# Fitting a nanobody to a Streptomyces toxin

An arginine stands on a helix of our target, a toxin from Streptomyces. It offers a binder both a charged tip for hydrogen bonds and a long stem to pack against.

The target sequence: MPVDLTGTCLTLDDGHPAVRFTRTYDHPADRVWQFVTDPDELEQWFPFRAEMELRPGGTIRFSGPDVPEFTGRVLAIDPPRHLSFEWGGDELHFDLEAVAERRTRFTLTNVLGEANTAARNGAGWEVCLGALDAKARGERFEGSHTGPSASWKEYYAGYLDAGAPSGAPVPGLD

The starting binder, a 113-residue nanobody: EVQLVESGGGVVQPGGSLRLSCVASRITRPLPVMAWYRQTPGNQRDWLATIIKEGGTAYADSVKGRFTVSRDNAKNTVYLQMNSLRPEDTALYYCRDLAGFYWGQGTLVTVSS

Predicted starting complex, target first:
């Protein structure tokens, strides 16, 4: 059962394994920045609500209705172009590039603490980014909320078939 | 390949105890946020307990005081100790990696009088 993967497994220049996703949204960079930094916007697609002190070294307080509060830390920030932060034993990097006045490229990079989590985390981000895609389309095209095109389990099988993790190339980013 | 594998389910009398395990295989670092859920036929999955890597926990009111979630980060294992079991605890029990949106296959617990 083939699925279309959008993530790429890679090894960064410092040797750390990562999974990376790129999306292009028909919104200005400042609006996409809100999608990825505002706690109410994040809650609609990200695994948790995240209340961030948006400054270098700032505290991020993650929460959900069934989750005790836990924390991360802002590693780097350059609004509206870059945010990186601690994500458990991993890092998340959000990068935004205005490619036109109302068109923004968003890149999510999950720097992995362990390479063999690539397929699992890749599948998880496919589902999350499917929700973000639907949110961005719904705002732009009212009523269009298709969500992710496959289940986590289907994405996970796809990543395994593609040879993730350990930086093995995977189909995606078309 | 990373997998979540639940075990420890079985048949138990009311008032009995079971300890469920959830092993995250083929990784060496603890997963940041893990949770237990259960599901009965025809119903939505119910959240039971969450544990973070640092040891903080949260519980649903329905199981508070009877169930205890714990973890052994060196073994990448999360446990659910279930005491004072009741027939209504009969369900398929799942662990979940909340950051990765991953569900295990589940382990069946049957509490029968």
């Amino acid at each position: 059962m083939p699925v279309d993967l959008t993530g790429t497994c890679l090894t960064l220049d410092d040797g750390h394994p990562a999974v990376r996703f790129t999306r292009t949204y028909d919104h200005p960079a400042d609006r996409v920045w809100q999608f990825v930094t505002d706690p109410d916007e994040l809650e609609q697609w990200f695994p948790f609500r995240a209340e961030m002190e948006l400054r270098p070294g700032g505290t991020i307080r993650f929460s959900g209705p069934d989750v005790p509060e836990f924390t991360g830390r802002v590693l780097a920030i350059d609004p509206p172009r870059h945010l990186s932060f601690e994500w458990g034993g991993d890092e998340l990097h959000f990068d935004l590039e205005a490619v036109a006045e109302r068109r923004t490229r968003f890149t999510l990079t999950n720097v992995l603490g362990e390479a063999n989590t690539a397929a699992r985390n890749g599948a998880g981000w496919e589902v999350c980014l499917g929700a973000l895609d639907a949110k961005a389309r719904g705002e732009r095209f009212e009523g269009s909320h298709t969500g992710p095109s496959a289940s986590w389990k289907e994405y996970y099988a796809g990543y395994l078939d593609a040879g993730a993790p350990s930086g093995a190339p995977v189909p995606g980013l078309d | 390949e990373v997998q979540l594998v639940e075990s420890g389910g079985g048949v138990v009398q009311p008032g009995g105890s079971l300890r469920l395990s959830c092993v995250a295989s083929r990784i060496t670092r603890p997963l940041p946020v893990m949770a237990w859920y259960r599901q009965t036929p025809g119903n939505q999955r119910d959240w039971l307990a969450t544990i973070i890597k640092e040891g903080g926990t949260a519980y649903a009111d329905s199981v508070k005081g009877r169930f205890t979630v714990s973890r052994d980060n060196a073994k990448n294992t999360v446990y659910l100790q279930m005491n004072s079991l009741r027939p209504e605890d009969t369900a398929l029990y799942y662990c979940r990696d909340l950051a990765g949106f991953y569900w295990g296959q589940g382990t069946l617990v049957t509490v029968s009088s």

That arginine is the target's R120. Numbering runs sequentially along each chain, with no antibody scheme. Nothing here is measured at the bench: the structures and every effect on binding come from computation. Each step applies script-chosen edits to the current lead, the best design so far.

## The binding loops and the target's surface

Step 1. The starting binder has no reliable pose, so T50 in its CDR2 loop and A99 in CDR3 have no known partners. Should we expect T50V+A99H to improve it?

Prediction: No, expect a decline. The variant also lacks a dependable pose, leaving no contacts to explain why. The starting design remains the current lead.

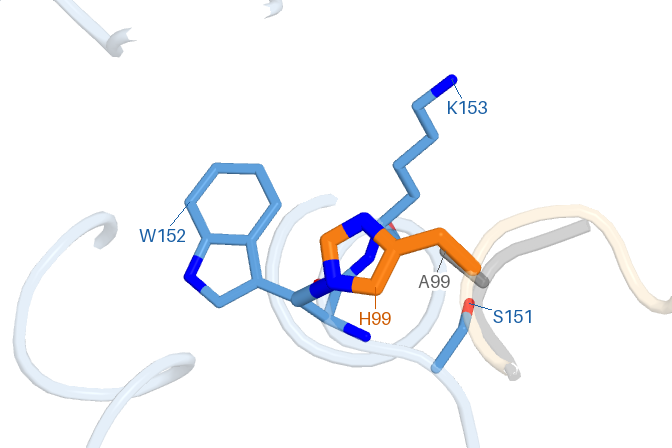
A99H near target S151, W152 and K153, with the old side chain gray, the new one orange and target residues blue. Throughout, dashed lines are the polar contacts of just the one model drawn; the text counts only contacts that most of the models share.

Step 2. The binder's P32, in CDR1, likewise has no assignable contacts. Does P32H damage binding?

Prediction: It doesn't; binding improves greatly. A credible complex appears, with H32 against the target's loop residue G88. Histidine may supply useful surface, or removing proline may free the backbone. P32H is carried forward.

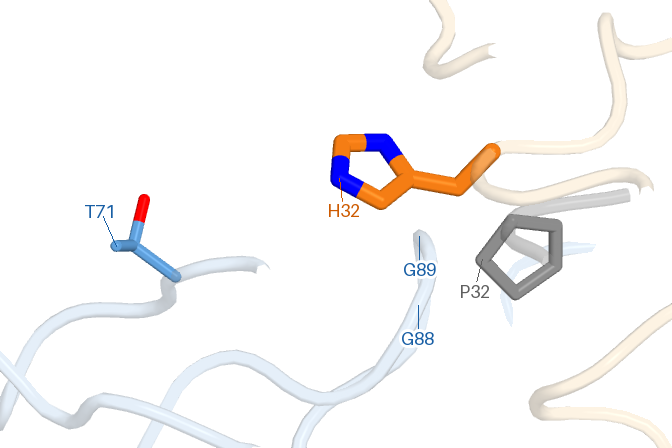
P32H beside target T71, G88 and G89.

Step 3. The binder's L31 grazes target R120, while H32 rests on G88. Tighter or looser binding after L31W+H32Y?

Prediction: Much looser. The binder can no longer be placed with confidence. Two larger rings may crowd CDR1, though neither edit is tested alone. Both are dropped.

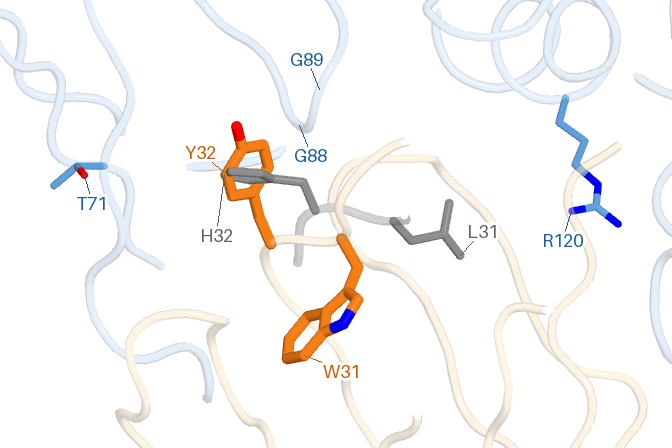
L31W+H32Y with target T71, G88, G89 and R120.

## CDR3 and its neighbors along the target's helices

Step 4. The binder's V33 touches target F70, R96 hydrogen-bonds to the backbone of target T146, and L98 meets target V67. Would V33S+R96Y+L98V improve the binder?

Prediction: No, expect a steep decline. No convincing pose survives. Trimming two hydrophobic side chains and replacing a hydrogen-bond donor could each contribute. The current lead stands.

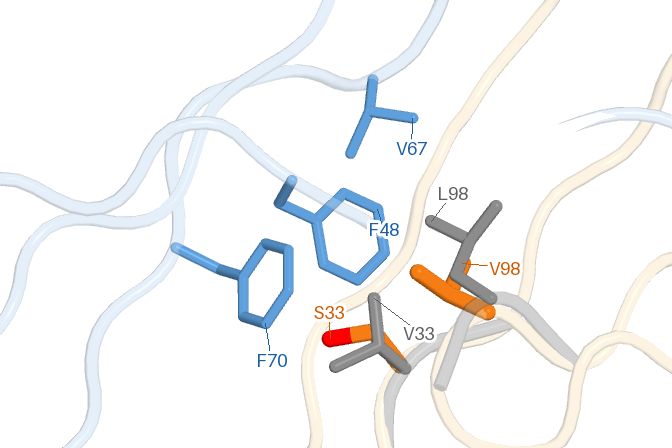
V33S and L98V against target F48, V67 and F70.

Step 5. The binder's F101 nestles among target P47, N121, G124, W125 and C128. Does F101M harm binding?

Prediction: It does; binding suffers badly. The pose becomes uncertain, and the edit is discarded. In this design, flexible methionine probably cannot replace a broad ring lying against the helix.

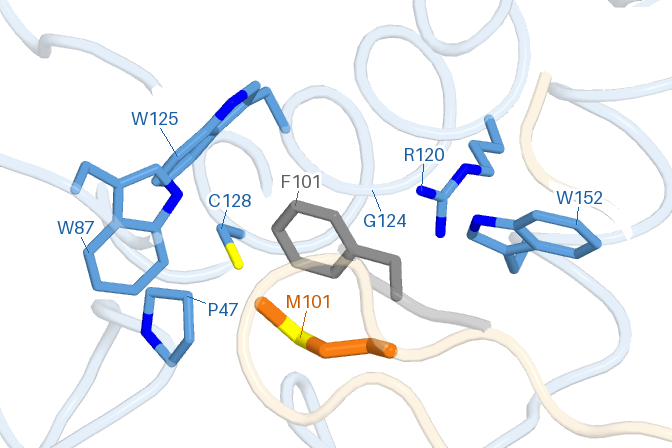
F101M among target P47, G124, W125 and C128.

Step 6. The binder's R29 forms a salt bridge with target D90 and touches G113, while its A99 only brushes target F48 and W87. Tighter or looser after R29Y+A99M?

Prediction: Far looser, with no trustworthy pose. The lost charge pair or the added bulk at either position could be responsible. Neither edit stays.

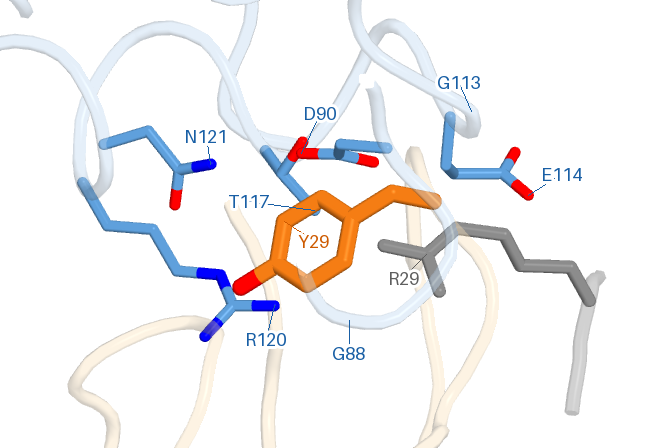
R29Y near target D90, G113 and E114.

Step 7. The binder's G100 has no side chain, but its backbone hydrogen-bonds to target R120. If we introduce G100Y, should the binder improve?

Prediction: Yes, improvement expected. Y100 lies against target R120, N121 and W125, hydrogen-bonds to W87 and N121, and bonds through its backbone to W152. The ring likely fills space that glycine leaves empty.

Elsewhere, binder H32 gains contact with target W87, and V33 with target F48. The binder's V2 leaves target N116 and replaces E1 as the partner of target Y156, and E1 also loses its bond to target G167. G100Y joins the current lead.

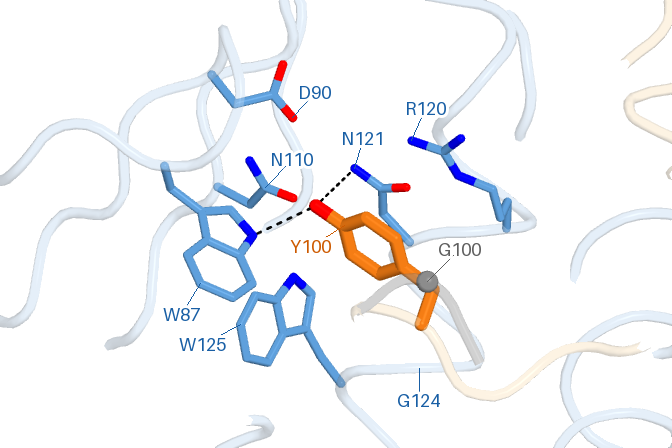
G100Y among target W87, R120, N121 and W125.

Step 8. The binder's Y100 now rests against target R120, N121 and W125. Does Y100D damage binding?

Prediction: It does, severely. The complex loses its defined arrangement. Despite the nearby arginine, aspartate seems a poor fit, since it covers less surface and its charge is costly to bury. Y100 stays.

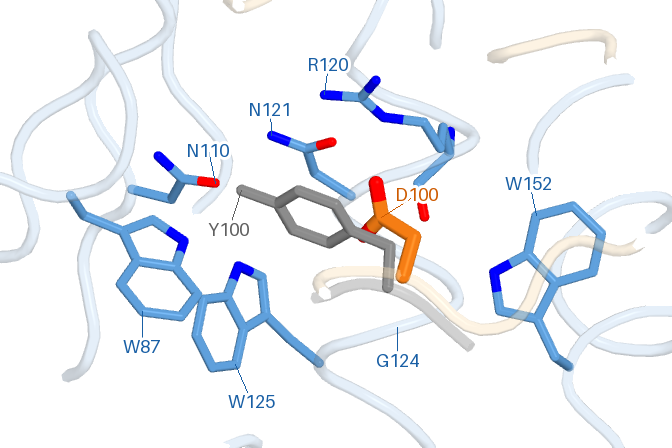
Y100D with target W87, R120, N121 and W125.

Step 9. With Y100 beside it, the binder's F101 now touches target P47, V127 and C128. Tighter or looser after F101M in this setting?

Prediction: Much looser. No reliable pose remains, suggesting that this design still depends on the ring's hydrophobic packing. The current lead is unchanged.

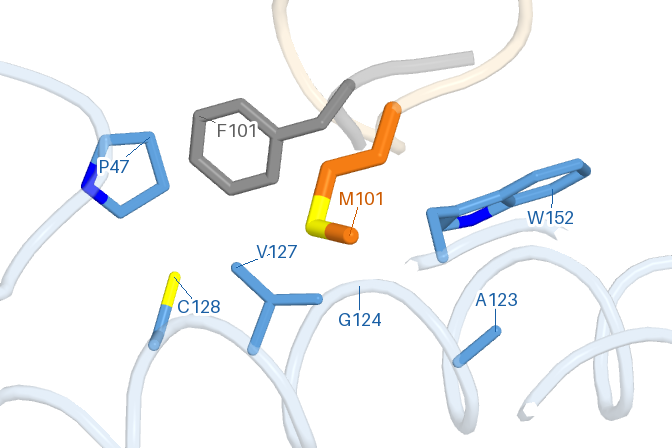
F101M beside target P47, V127 and C128.

Step 10. The binder's H32 contacts target F70, W87 and G88, and F101 sits as before. Should we expect a better binder from H32I+F101M?

Prediction: No, expect a large decline. The placement is again unresolved. F101M alone is already damaging here, so we learn little about isoleucine. Both edits are dropped.

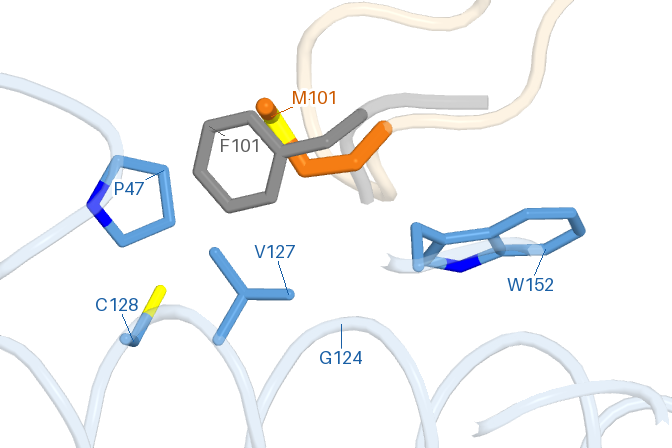
F101M with target P47, G124, V127 and C128.

Step 11. The binder's T57 skims target P68, F101 covers the patch around target V127, and Y102 leans on target R120 and W152. Does T57M+F101E+Y102M hurt binding?

Prediction: It does; binding suffers heavily. The variant has no settled pose and is set aside. Removing two rings and putting a charge on a hydrophobic patch is a plausible cause, but the three effects cannot be separated.

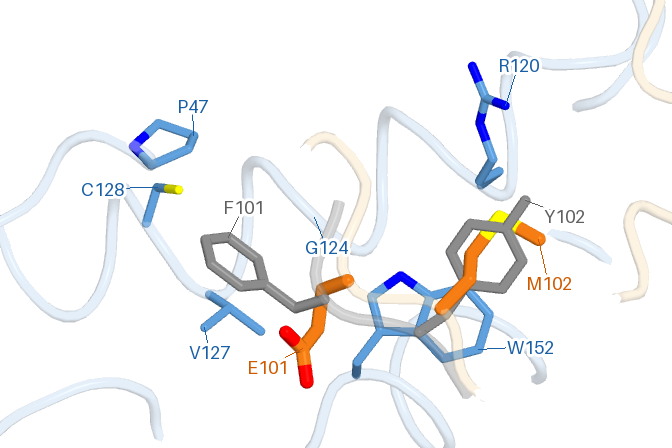
F101E and Y102M near target P47, R120, V127 and W152.

## The target's flanking loops and the helical patch

Step 12. The binder's R29 hydrogen-bonds to the backbone of target G89, touches G113 and E114, and bonds to E114 through its own backbone. Binder A58 meets target P68, and F101 still contacts target P47, V127 and C128. Tighter or looser after R29S+A58R+F101M?

Prediction: Tighter. S29 holds target E114 through both side chain and backbone. R58 hydrogen-bonds to the backbone of target G64 and P65 and lies along D66 and P68. M101 keeps only target V127.

Since F101M alone is harmful, the new loop contacts probably compensate for it, although neither of the other edits can claim sole credit. All three are carried forward.

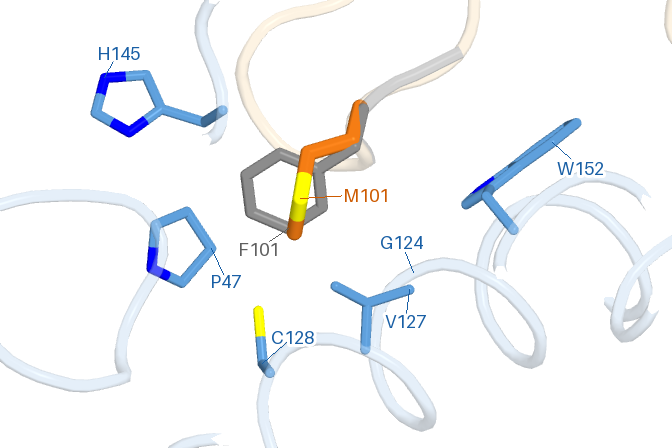
F101M amid target P47, V127, C128 and H145.

Step 13. The binder's R58 grips the target loop from G64 to P68, and Y100 hydrogen-bonds to target W87, N121 and W152. Would R58K+Y100F improve the binder?

Prediction: Yes, expect a gain. Both positions lose their hydrogen bonds, but K58 stays against target D66 and P68, and F100 spreads over target R120, N121, G124, W125 and C128. Binder S29 and L31 gain packing against target E114 and R120, respectively, while L98 leaves target F48 and M101 leaves target V127.

F100 now covers much of the surface that F101 once did, so a ring seated on this helix may matter more than the lost bonds. The edits are tested only together, and both are kept.

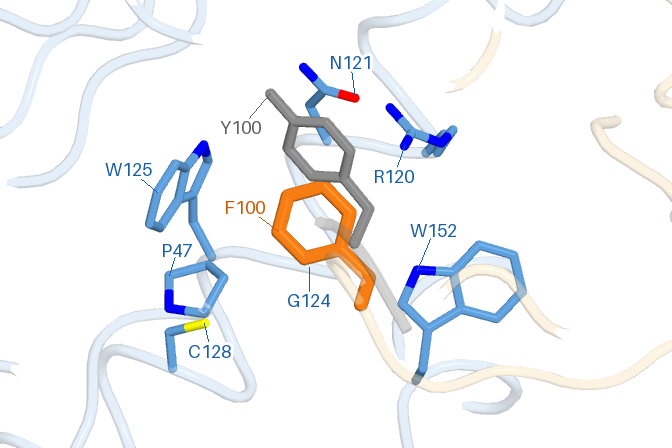
Y100F against target R120, N121, G124, W125 and C128.

Step 14. The binder's T28 bonds to target E114 through backbone and side chain, while E54 hardly reaches target F70. Does T28I+E54R damage binding?

Prediction: It does, sharply, and no clear pose remains. Isoleucine lacks the hydroxyl that pairs with the glutamate, though the charge reversal at binder position 54 may also matter. Neither edit is kept.

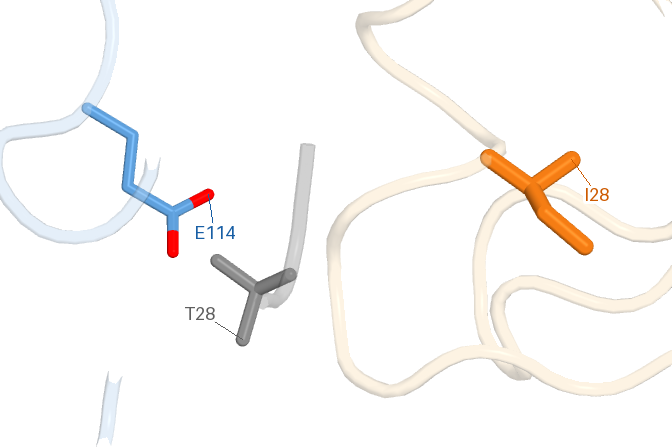
T28I next to target E114.

Step 15. The binder's Y102 hydrogen-bonds to target R120 and presses against both R120 and W152. Tighter or looser after Y102F?

Prediction: Far looser. F102 keeps both packing partners, but the hydrogen bond disappears and binder F100 loses contact with target C128. The hydroxyl likely helps hold CDR3 in position on the helix. Y102 stays.

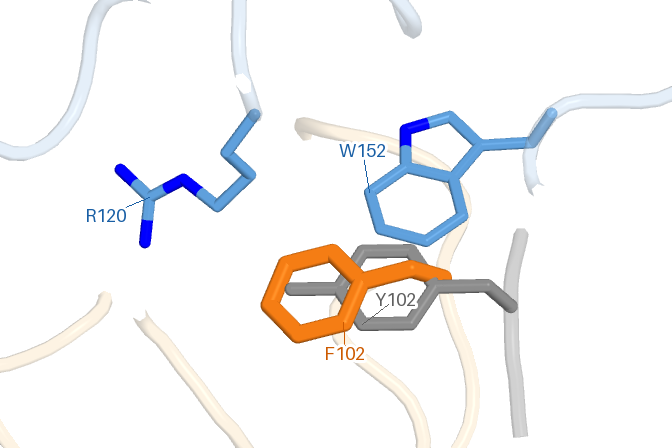
Y102F with target R120 and W152.

Step 16. The binder's I27 rests on target N116 and T117, while T50 bonds to the backbone of target D66 and touches P68. Should I27H+T50V improve the binder?

Prediction: No, expect a major decline. The pose becomes unreliable. Valine cannot make threonine's side-chain hydrogen bond, and histidine may fit poorly where isoleucine sits; either could explain it. The current lead holds.

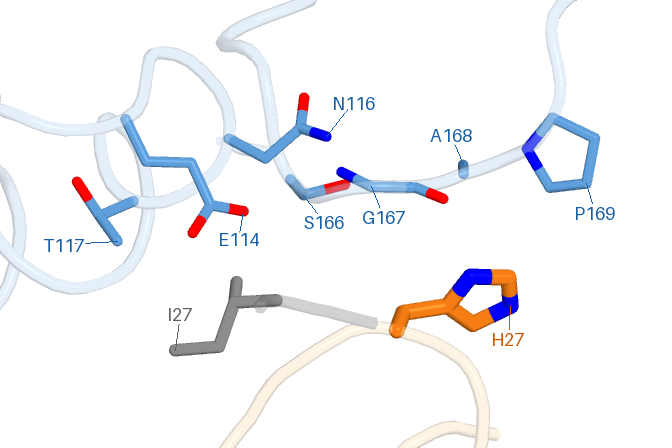
I27H near target N116, T117, G167 and A168.

## What this target wants from a binder

The best design is the one from step 13, predicted to be far better than the start. Its net edits are R29S+P32H+A58K+G100F+F101M.

Its sequence: EVQLVESGGGVVQPGGSLRLSCVASRITSPLHVMAWYRQTPGNQRDWLATIIKEGGTKYADSVKGRFTVSRDNAKNTVYLQMNSLRPEDTALYYCRDLAFMYWGQGTLVTVSS

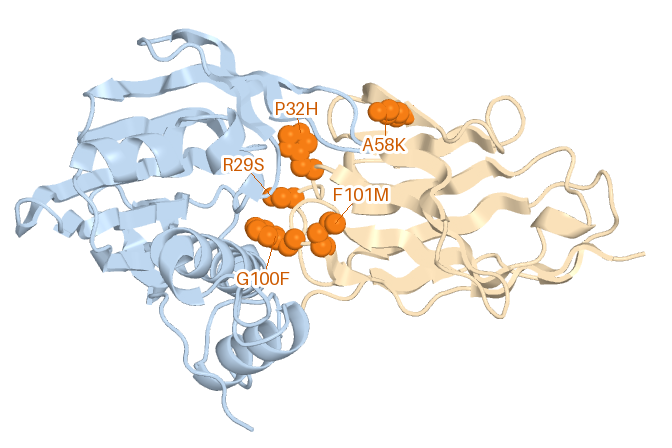
The final complex, with the target pale blue, the binder pale orange and side chains that differ from the start as orange spheres.

The predictions favor an aromatic ring on the target helix from R120 to C128, supplied here by binder F100. Target R120 is further surrounded by the binder's L31, a salt bridge from D97 and a hydrogen bond from Y102. A tyrosine hydroxyl appears dispensable at binder position 100 but important at 102.

On the flanks, the favored binder has histidine at 32 against target F70 and G88, and small hydroxyl-bearing residues at 28 and 29 for target E114. Its hydrophobic V33, I52 and A99 cover the patch around target F48 and F70, while T50 and a long basic side chain at 58 meet target D66 and P68. Apart from H32, these preferences rest on modelled contacts and combined edits.

The predictions argue against aspartate at binder position 100 and, less directly, against bulkier rings in CDR1 or removing the hydroxyls at 28 and 50. They also disfavor giving up the ring at 101 by itself: methionine is accepted there only alongside new contacts elsewhere.